Interviewer: What surface of the target does the binder cover?

Designer: A stretch of beta strands, an adjoining loop and the side of a helix, on a ribosomal subunit interface protein from Candidatus Woesebacteria, or possibly one domain of it. Every structure and binding effect we discuss is computed rather than measured.

Interviewer: The target sequence is: MKIDIKTKDLEITEYIQKLVQKKLVSKIDRVTKNLTDDEKKATLRLKKRSRWGFRVNLSMWLPGKHHIFSEEIHKDLQSALVNLREEVISQIKEYKEKHNK

The starting binder, a helical miniprotein, is: DEEEEDDEESYRFLLRIARKIRRRARQGDDRAHVVQSIRNALDFAQRVYRKIGKRNRRIQRLLRRLIRFLERLLRRNQ

A model of the two together, with the target as the first chain:
């Protein structure tokens, strides 16, 4: 997929890039194997909150201009990404049901 | 405080989403996908509205207006 990662109060390290790839991108690609990277474009926003934890959100587009979005707050970044992934995959499965009826 | 900032950020994210969906609906995109996107946005907006509740009446009012907008957009595209 094509993903644009934007951050606030958080430096994009190699660890964070690998974490996003492993916990989010690869799992989304697995359920969207029939789509090209141009057909699954997303913006992921990561923010370190001032007192504790992280806010993450995703805006993603699928063919037919179908819009998928989710937002999570969690004390650790990995858990925030996993929770975000589960909501996004749920919405992708609904999208696929409407196409493959 | 941080809770207010969180509530504002959630509202702004939703507003950005709603505007993108409206733009796509006006472009005559696949109606079934547009309708599902509106329903997903409404579901998310309702969850945020319940989470915020009465602790932030300003954002609560903004969310009510956004939800009504999405409901109108849904009716136009069904």
């Amino acid at each position: 997929m094509k993903i644009d990662i934007k951050t606030k109060d958080l430096e994009i390290t190699e660890y964070i890039q690998k974490l996003v790839q492993k916990k989010l991108v690869s799992k989304i690609d697995r359920v969207t194997k029939n789509l090209t990277d141009d057909e699954k474009k997303a913006t992921l926003r990561l923010k370190k909150r001032s007192r504790w934890g992280f806010r993450v959100n995703l805006s993603m587009w699928l063919p037919g201009k179908h819009h998928i979005f989710s937002e999570e707050i969690h004390k650790d970044l990995q858990s925030a990404l996993v929770n975000l992934r589960e909501e996004v995959i749920s919405q992708i499965k609904e999208y696929k049901e409407k196409h493959n009826k | 405080d941080e809770e207010e900032e969180d509530d504002e950020e959630s509202y702004r994210f939703l507003l950005r989403i709603a505007r993108k969906i409206r733009r796509r609906a006006r472009q005559g995109d696949d109606r079934a996908h547009v309708v599902q996107s509106i329903r997903n946005a409404l579901d998310f907006a309702q969850r945020v509205y319940r989470k915020i509740g009465k602790r932030n009446r300003r954002i609560q009012r903004l969310l009510r207006r956004l939800i009504r907008f999405l409901e109108r957009l849904l009716r136009r595209n069904q």

Each step edits the best binder so far, the parent. What does E5Y/D30N do, in the first helix and the following loop?

Designer: The starting design has no reliable pose, so neither residue has known partners. Predicted affinity is essentially unchanged. Removing these negative charges leaves the pose unsettled, and the parent stays.

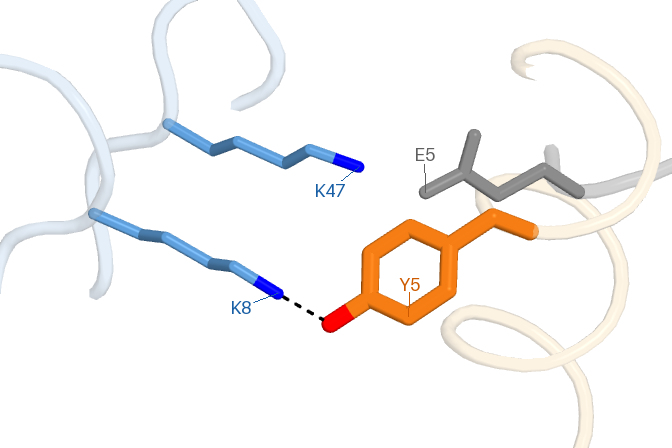
Binder edit E5Y near target K8 and K47, with the old side chain gray, the new one orange and target residues blue. Only one of the repeated predictions is pictured each time, with dashes for its possible hydrogen bonds; the text counts only contacts that most of the models share.

Interviewer: And R47K, in the second helix?

Designer: R47 likewise has no contacts we can trust. The variant is predicted to bind more tightly and becomes the parent. A pose emerges, but the new lysine has no consistent partner, so contacts don't explain the gain.

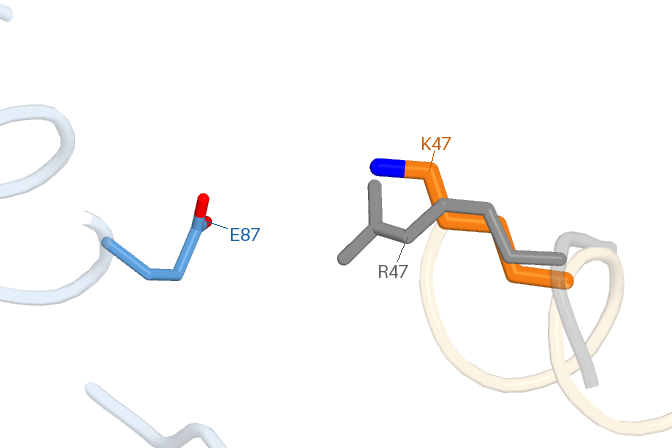
Binder edit R47K near target E87.

Interviewer: What about F13W/R24Q/F44Y?

Designer: In the first helix, F13 lies against target N57, L58, F69, S70 and E71, and R24 against target W61 and K65. In the second, F44 meets target F69 and E71. Predicted affinity falls, the pose becomes uncertain, and the edits are dropped. Larger, more polar rings may fit the strands poorly, though no edit is isolated.

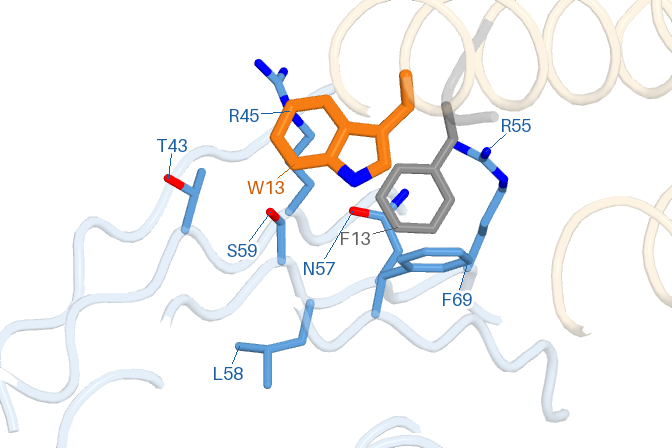
Binder edit F13W with target residues including N57, L58 and F69.

Interviewer: How does H33S/S37Q/K51R change the second helix?

Designer: H33 sits against target G64, H66, Y95 and H99, hydrogen-bonding to the last. S37 bonds to the backbone of target H67, and K51 grazes target I73. This is expected to be a much stronger binder, and all three edits carry forward. S33 hydrogen-bonds to target H66, Q37 rests on H66 and H67, and R51 lies against I73 while forming a salt bridge with E71. Binder D6 and E9 also pair with target K47 and K8. Better fit around the histidines and new charge pairs plausibly share the credit.

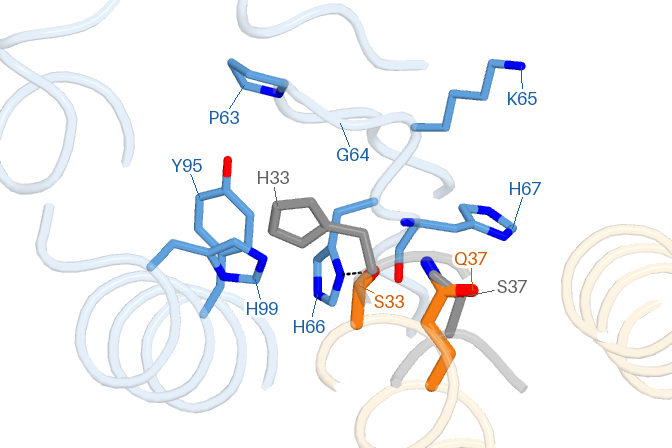
Binder edits H33S and S37Q with target H66, H67, Y95 and H99.

Interviewer: Next is R24G/R51K. What are those arginines doing?

Designer: R24 leans on target K65 and bonds to the backbone of G64, while R51 holds target E71 and I73. Predicted affinity falls sharply, so the parent stands. No dependable pose remains. Glycine removes a side chain and tends to loosen helices, and lysine may not reproduce arginine's broad contact; either could matter.

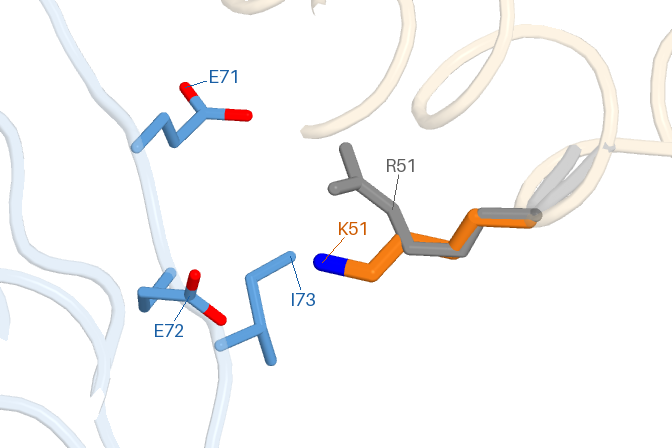
Binder edit R51K, laid onto the parent's pose, with target E71, E72 and I73.

Interviewer: And I17S/Q36D, one in each of those helices?

Designer: I17 rests on target F69. Q36 lies along the target helix at Q91, E94 and Y95, and hydrogen-bonds to H66, E94 and the Q91 backbone. The variant is predicted to bind much more weakly and is discarded. Its placement is unclear, but serine probably gives up hydrophobic packing, while aspartate would bring negative charge near target E94.

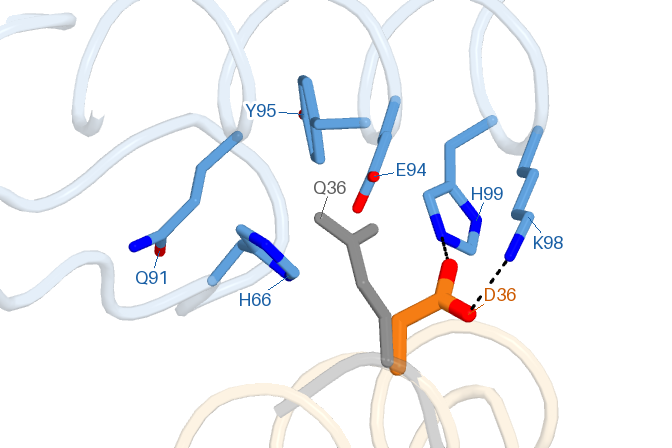
Binder edit Q36D with target H66, Q91, E94 and Y95.

Interviewer: N40Q adds just a methylene group. What happens?

Designer: N40, in the second helix, sits between target F69 and Q91. Predicted affinity falls steeply, and asparagine stays. Glutamine touches the same residues, while salt bridges reshuffle along the binder's first helix. The extra length may nudge the binder out of position, though the contacts show no clear cause.

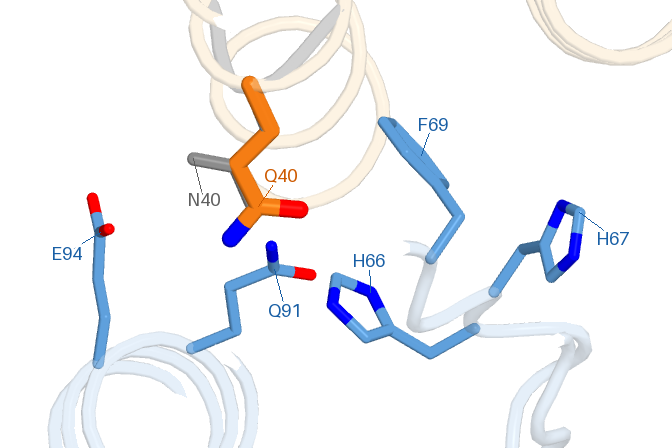
Binder edit N40Q with target residues including F69 and Q91.

Interviewer: What comes of S10N/F44Y/K47H?

Designer: S10, in the first helix, hydrogen-bonds to target E71. F44 covers target F69 and E71, and binder K47 by now pairs with target E72. We expect a far weaker binder, so the edits are dropped. The pose dissolves. Histidine, being mostly neutral, would probably forfeit the salt bridge, and both variants with Y44 fare poorly, but neither isolates it.

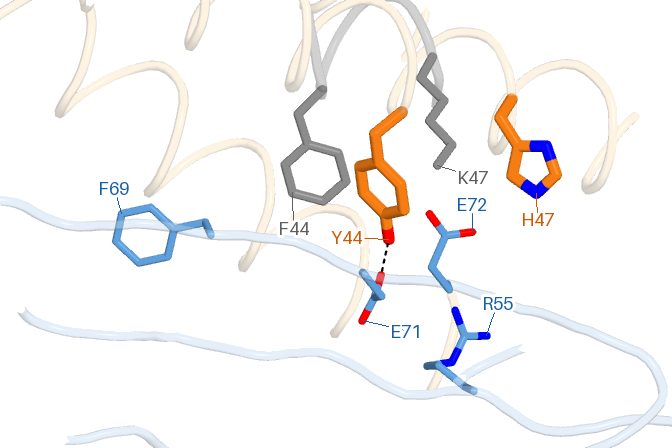
Binder edits F44Y and K47H with target R55, F69, E71 and E72.

Interviewer: How about A32V/Q36L, early in the second helix?

Designer: A32 only brushes target K98, while Q36 has its hydrogen bonds to target H66, E94 and Q91. Predicted affinity rises, making this the parent. V32 nestles against target K98 and H99, and L36 against H66, E94 and K98. Binder F13 gains contact with target F69, and binder R39 no longer sits close to the like charge of target K98. Even charged residues have nonpolar stems, and covering them may outweigh the lost hydrogen bonds.

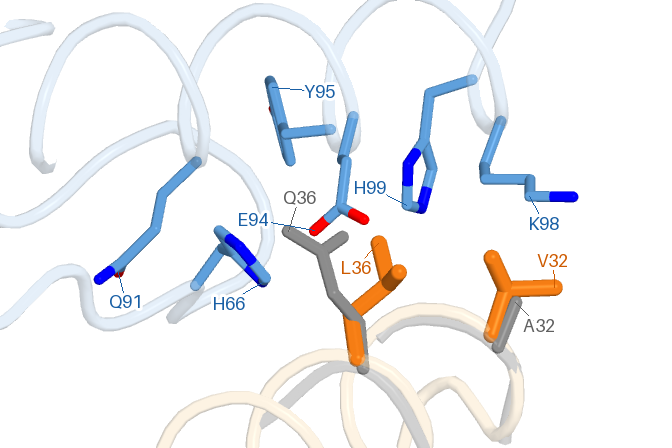
Binder edits Q36L and A32V with target H66, E94, K98 and H99.

Interviewer: Then S33R/N40Y?

Designer: S33 bonds to target H66, and N40 lies against target F69 and Q91. This one is predicted to bind far more weakly and isn't kept. R33 bonds to target H99 instead, and Y40 retains the old partners while adding a hydrogen bond to target E94. New contacts needn't mean better fit: as with N40Q, added bulk may hold the surfaces apart.

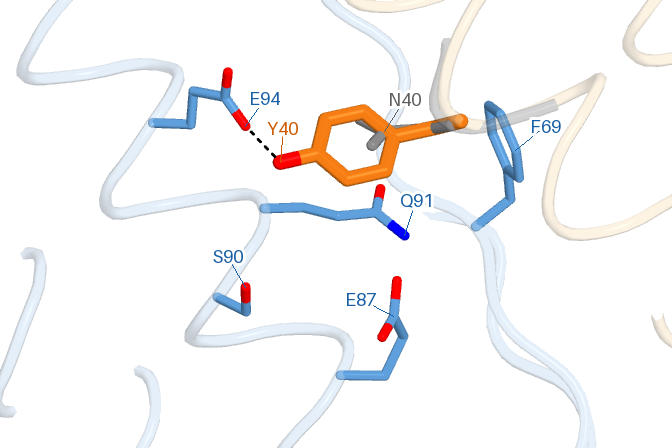
Binder edit N40Y with target F69, Q91 and E94.

Interviewer: What does R24Y/A41T do?

Designer: R24 meets target K65 and the G64 backbone, and A41, in the second helix, touches target F69. There is a large fall in predicted affinity, so the parent remains. Both replacements keep those contacts, but binder N40 loses target F69. Branched threonine may crowd that ring, although the tyrosine could also be responsible.

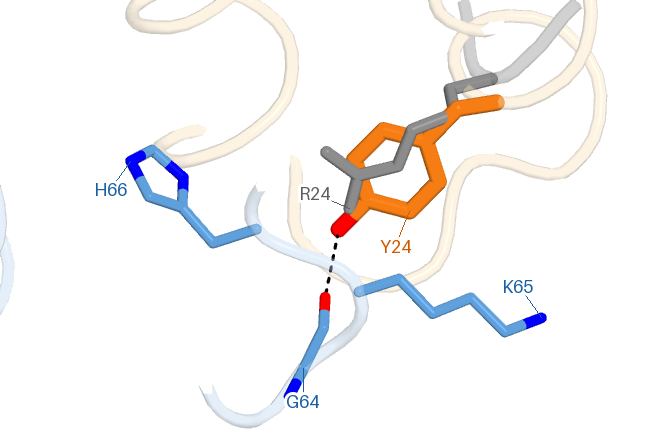
Binder edit R24Y with target G64, K65 and H66.

Interviewer: And S33H/Q37Y/R39N, all in the second helix?

Designer: S33 bonds to target H66, Q37 rests on target H67 and bonds to its backbone, and R39 has no regular partner. The result is expected to be a much weaker binder and is set aside. H33 turns to target H99, and Y37 reaches H67 and F69. Binder D30 and V32 lose target H99, and N40 loses F69. The bulkier rings seem to displace useful neighbors.

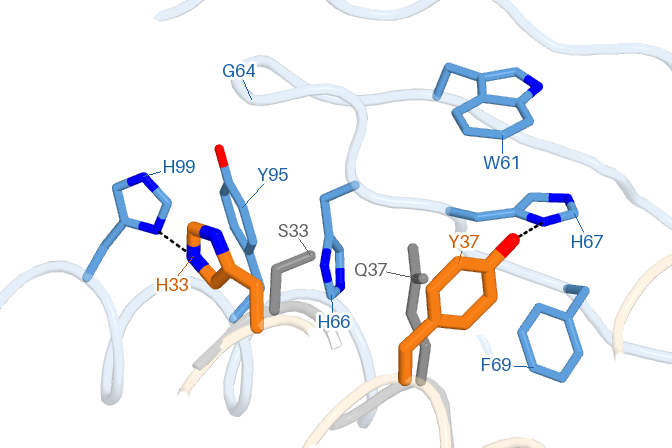
Binder edits Q37Y and S33H with target H66, H67, F69 and H99.

Interviewer: What about R24Q/Q60S?

Designer: R24 still lies by target G64 and K65, while Q60, in the third helix, has no lasting target contact. The pair is predicted to bind more tightly and carries forward. Q24 bonds to the backbone of target K65, and binder K20 gains a hydrogen bond to target H67. S60 finds no partner. A neutral amide may suit a spot beside lysine, in which case the earlier loss involving R24Q probably came from its companions. It isn't tested alone, though.

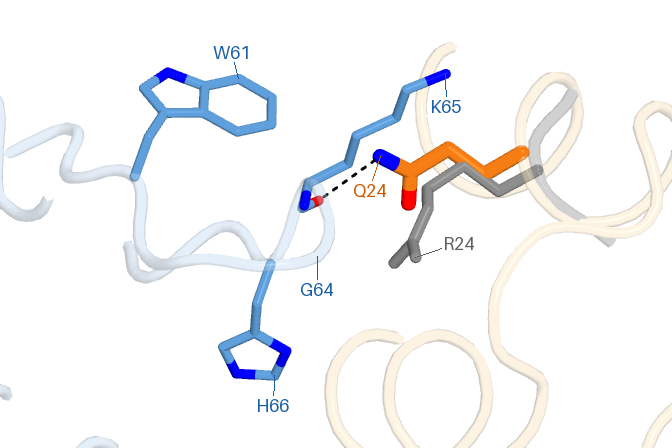
Binder edit R24Q with target W61, G64, K65 and H66.

Interviewer: How does Q37M/K47R/R51K fare?

Designer: Q37 lies on target H66 and H67, while binder K47 and R51 pair with target E72 and E71 respectively. Predicted affinity falls a long way, and we keep the parent. M37 retains the histidine contacts, but R47 merely skims target E87, and K51 target I73. Both salt bridges vanish although the charges are preserved, suggesting that side-chain shape matters. That fits the earlier steps at 47 and 51.

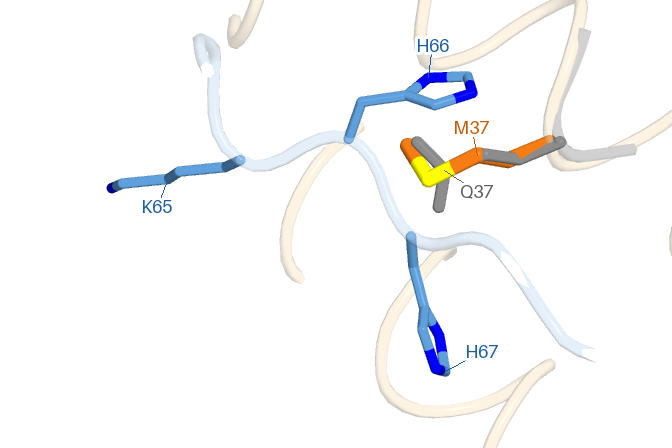
Binder edit Q37M with target K65, H66 and H67.

Interviewer: And I38A?

Designer: I38, in the second helix, has no stable contact with the target. Predicted affinity holds about level, and the parent is retained. Alanine has no partner either, and a few contacts shift elsewhere, so this position probably contributes little to the interface.

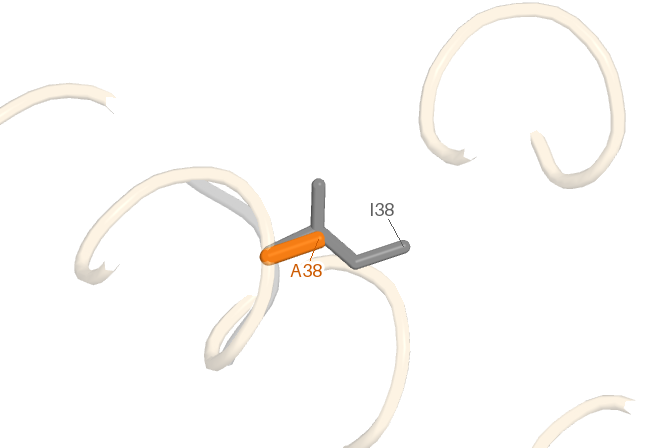
Binder edit I38A, with no target residue close enough to draw.

Interviewer: What happens with Q27R/D43R/F44L?

Designer: Q27, in the first helix, just reaches target K65. D43 has no steady partner, and F44 covers target F69 and E71. This is expected to be a stronger binder and becomes the parent. R43 forms a salt bridge with target E87, and binder E3 gains one with target R49. Yet R27 puts positive charge near target K65, and L44 only grazes target F69, S70 and E71. The charge reversal at 43 is a plausible benefit, perhaps offsetting costs from the others.

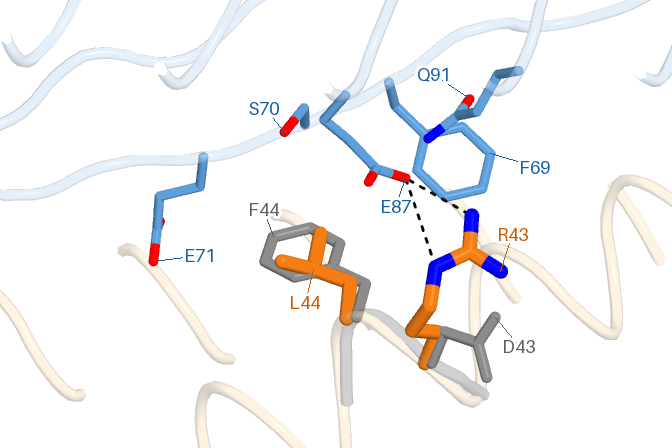
Binder edits F44L and D43R with target F69, S70, E71 and E87.

Interviewer: And D6Y/S10E, in the first helix?

Designer: D6 forms salt bridges with target K47 and R49 and touches R55. S10 hydrogen-bonds to target R55 and E71. The variant is predicted to bind more weakly and is dropped. Y6 rests on target R49 without the charge pairing, and E10 sits against the equally negative target E71. Lost attraction and added repulsion probably both contribute.

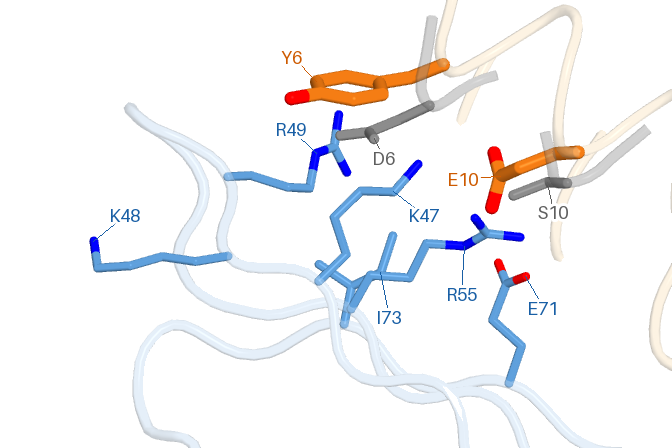
Binder edits D6Y and S10E with target K47, R49, R55 and E71.

Interviewer: Which design comes out best overall?

Designer: The parent formed by Q27R/D43R/F44L, which also inherits R47K, H33S/S37Q/K51R, A32V/Q36L and R24Q/Q60S. It has a well-defined modelled interface and is predicted to bind far more tightly than the start.

Its sequence is: DEEEEDDEESYRFLLRIARKIRRQARRGDDRVSVVLQIRNALRLAQKVYRRIGKRNRRISRLLRRLIRFLERLLRRNQ

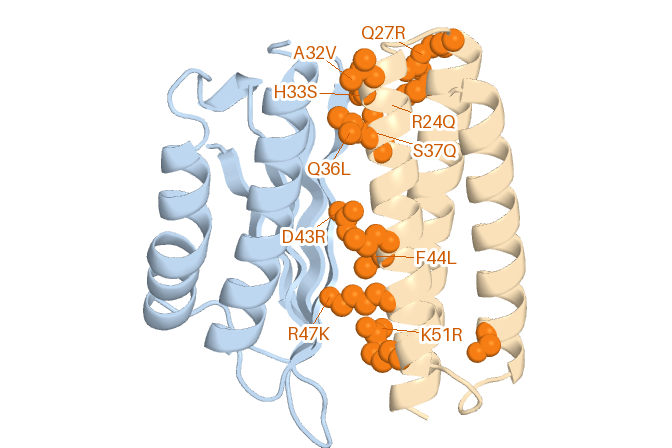
The final complex, with the target pale blue, the binder pale orange and side chains that differ from the start as orange spheres.

Interviewer: So what does this target want from a binder?

Designer: The predictions favor close packing around target F69, with hydrophobic F13 and I17 and compact N40 and A41. They favor small, polar S33 and medium-sized Q37 at target H66 and H67, neutral Q24 by target K65, and nonpolar V32 and L36 against the target helix.

Around that center, they favor matched charges. Acidic E3, E5, D6 and E9 face the target's basic K8, K47, R49 and R55, with small, neutral S10 bridging target R55 and E71. Binder R43, K47 and R51 meet target E87, E72 and E71.

Most of these preferences come from combined edits, so they are inferences. The predictions argue against extra bulk at binder positions 33, 40 and 41, tyrosine at 37 or 44, acids at 10 or 36, and treating lysine and arginine as interchangeable at 47 and 51.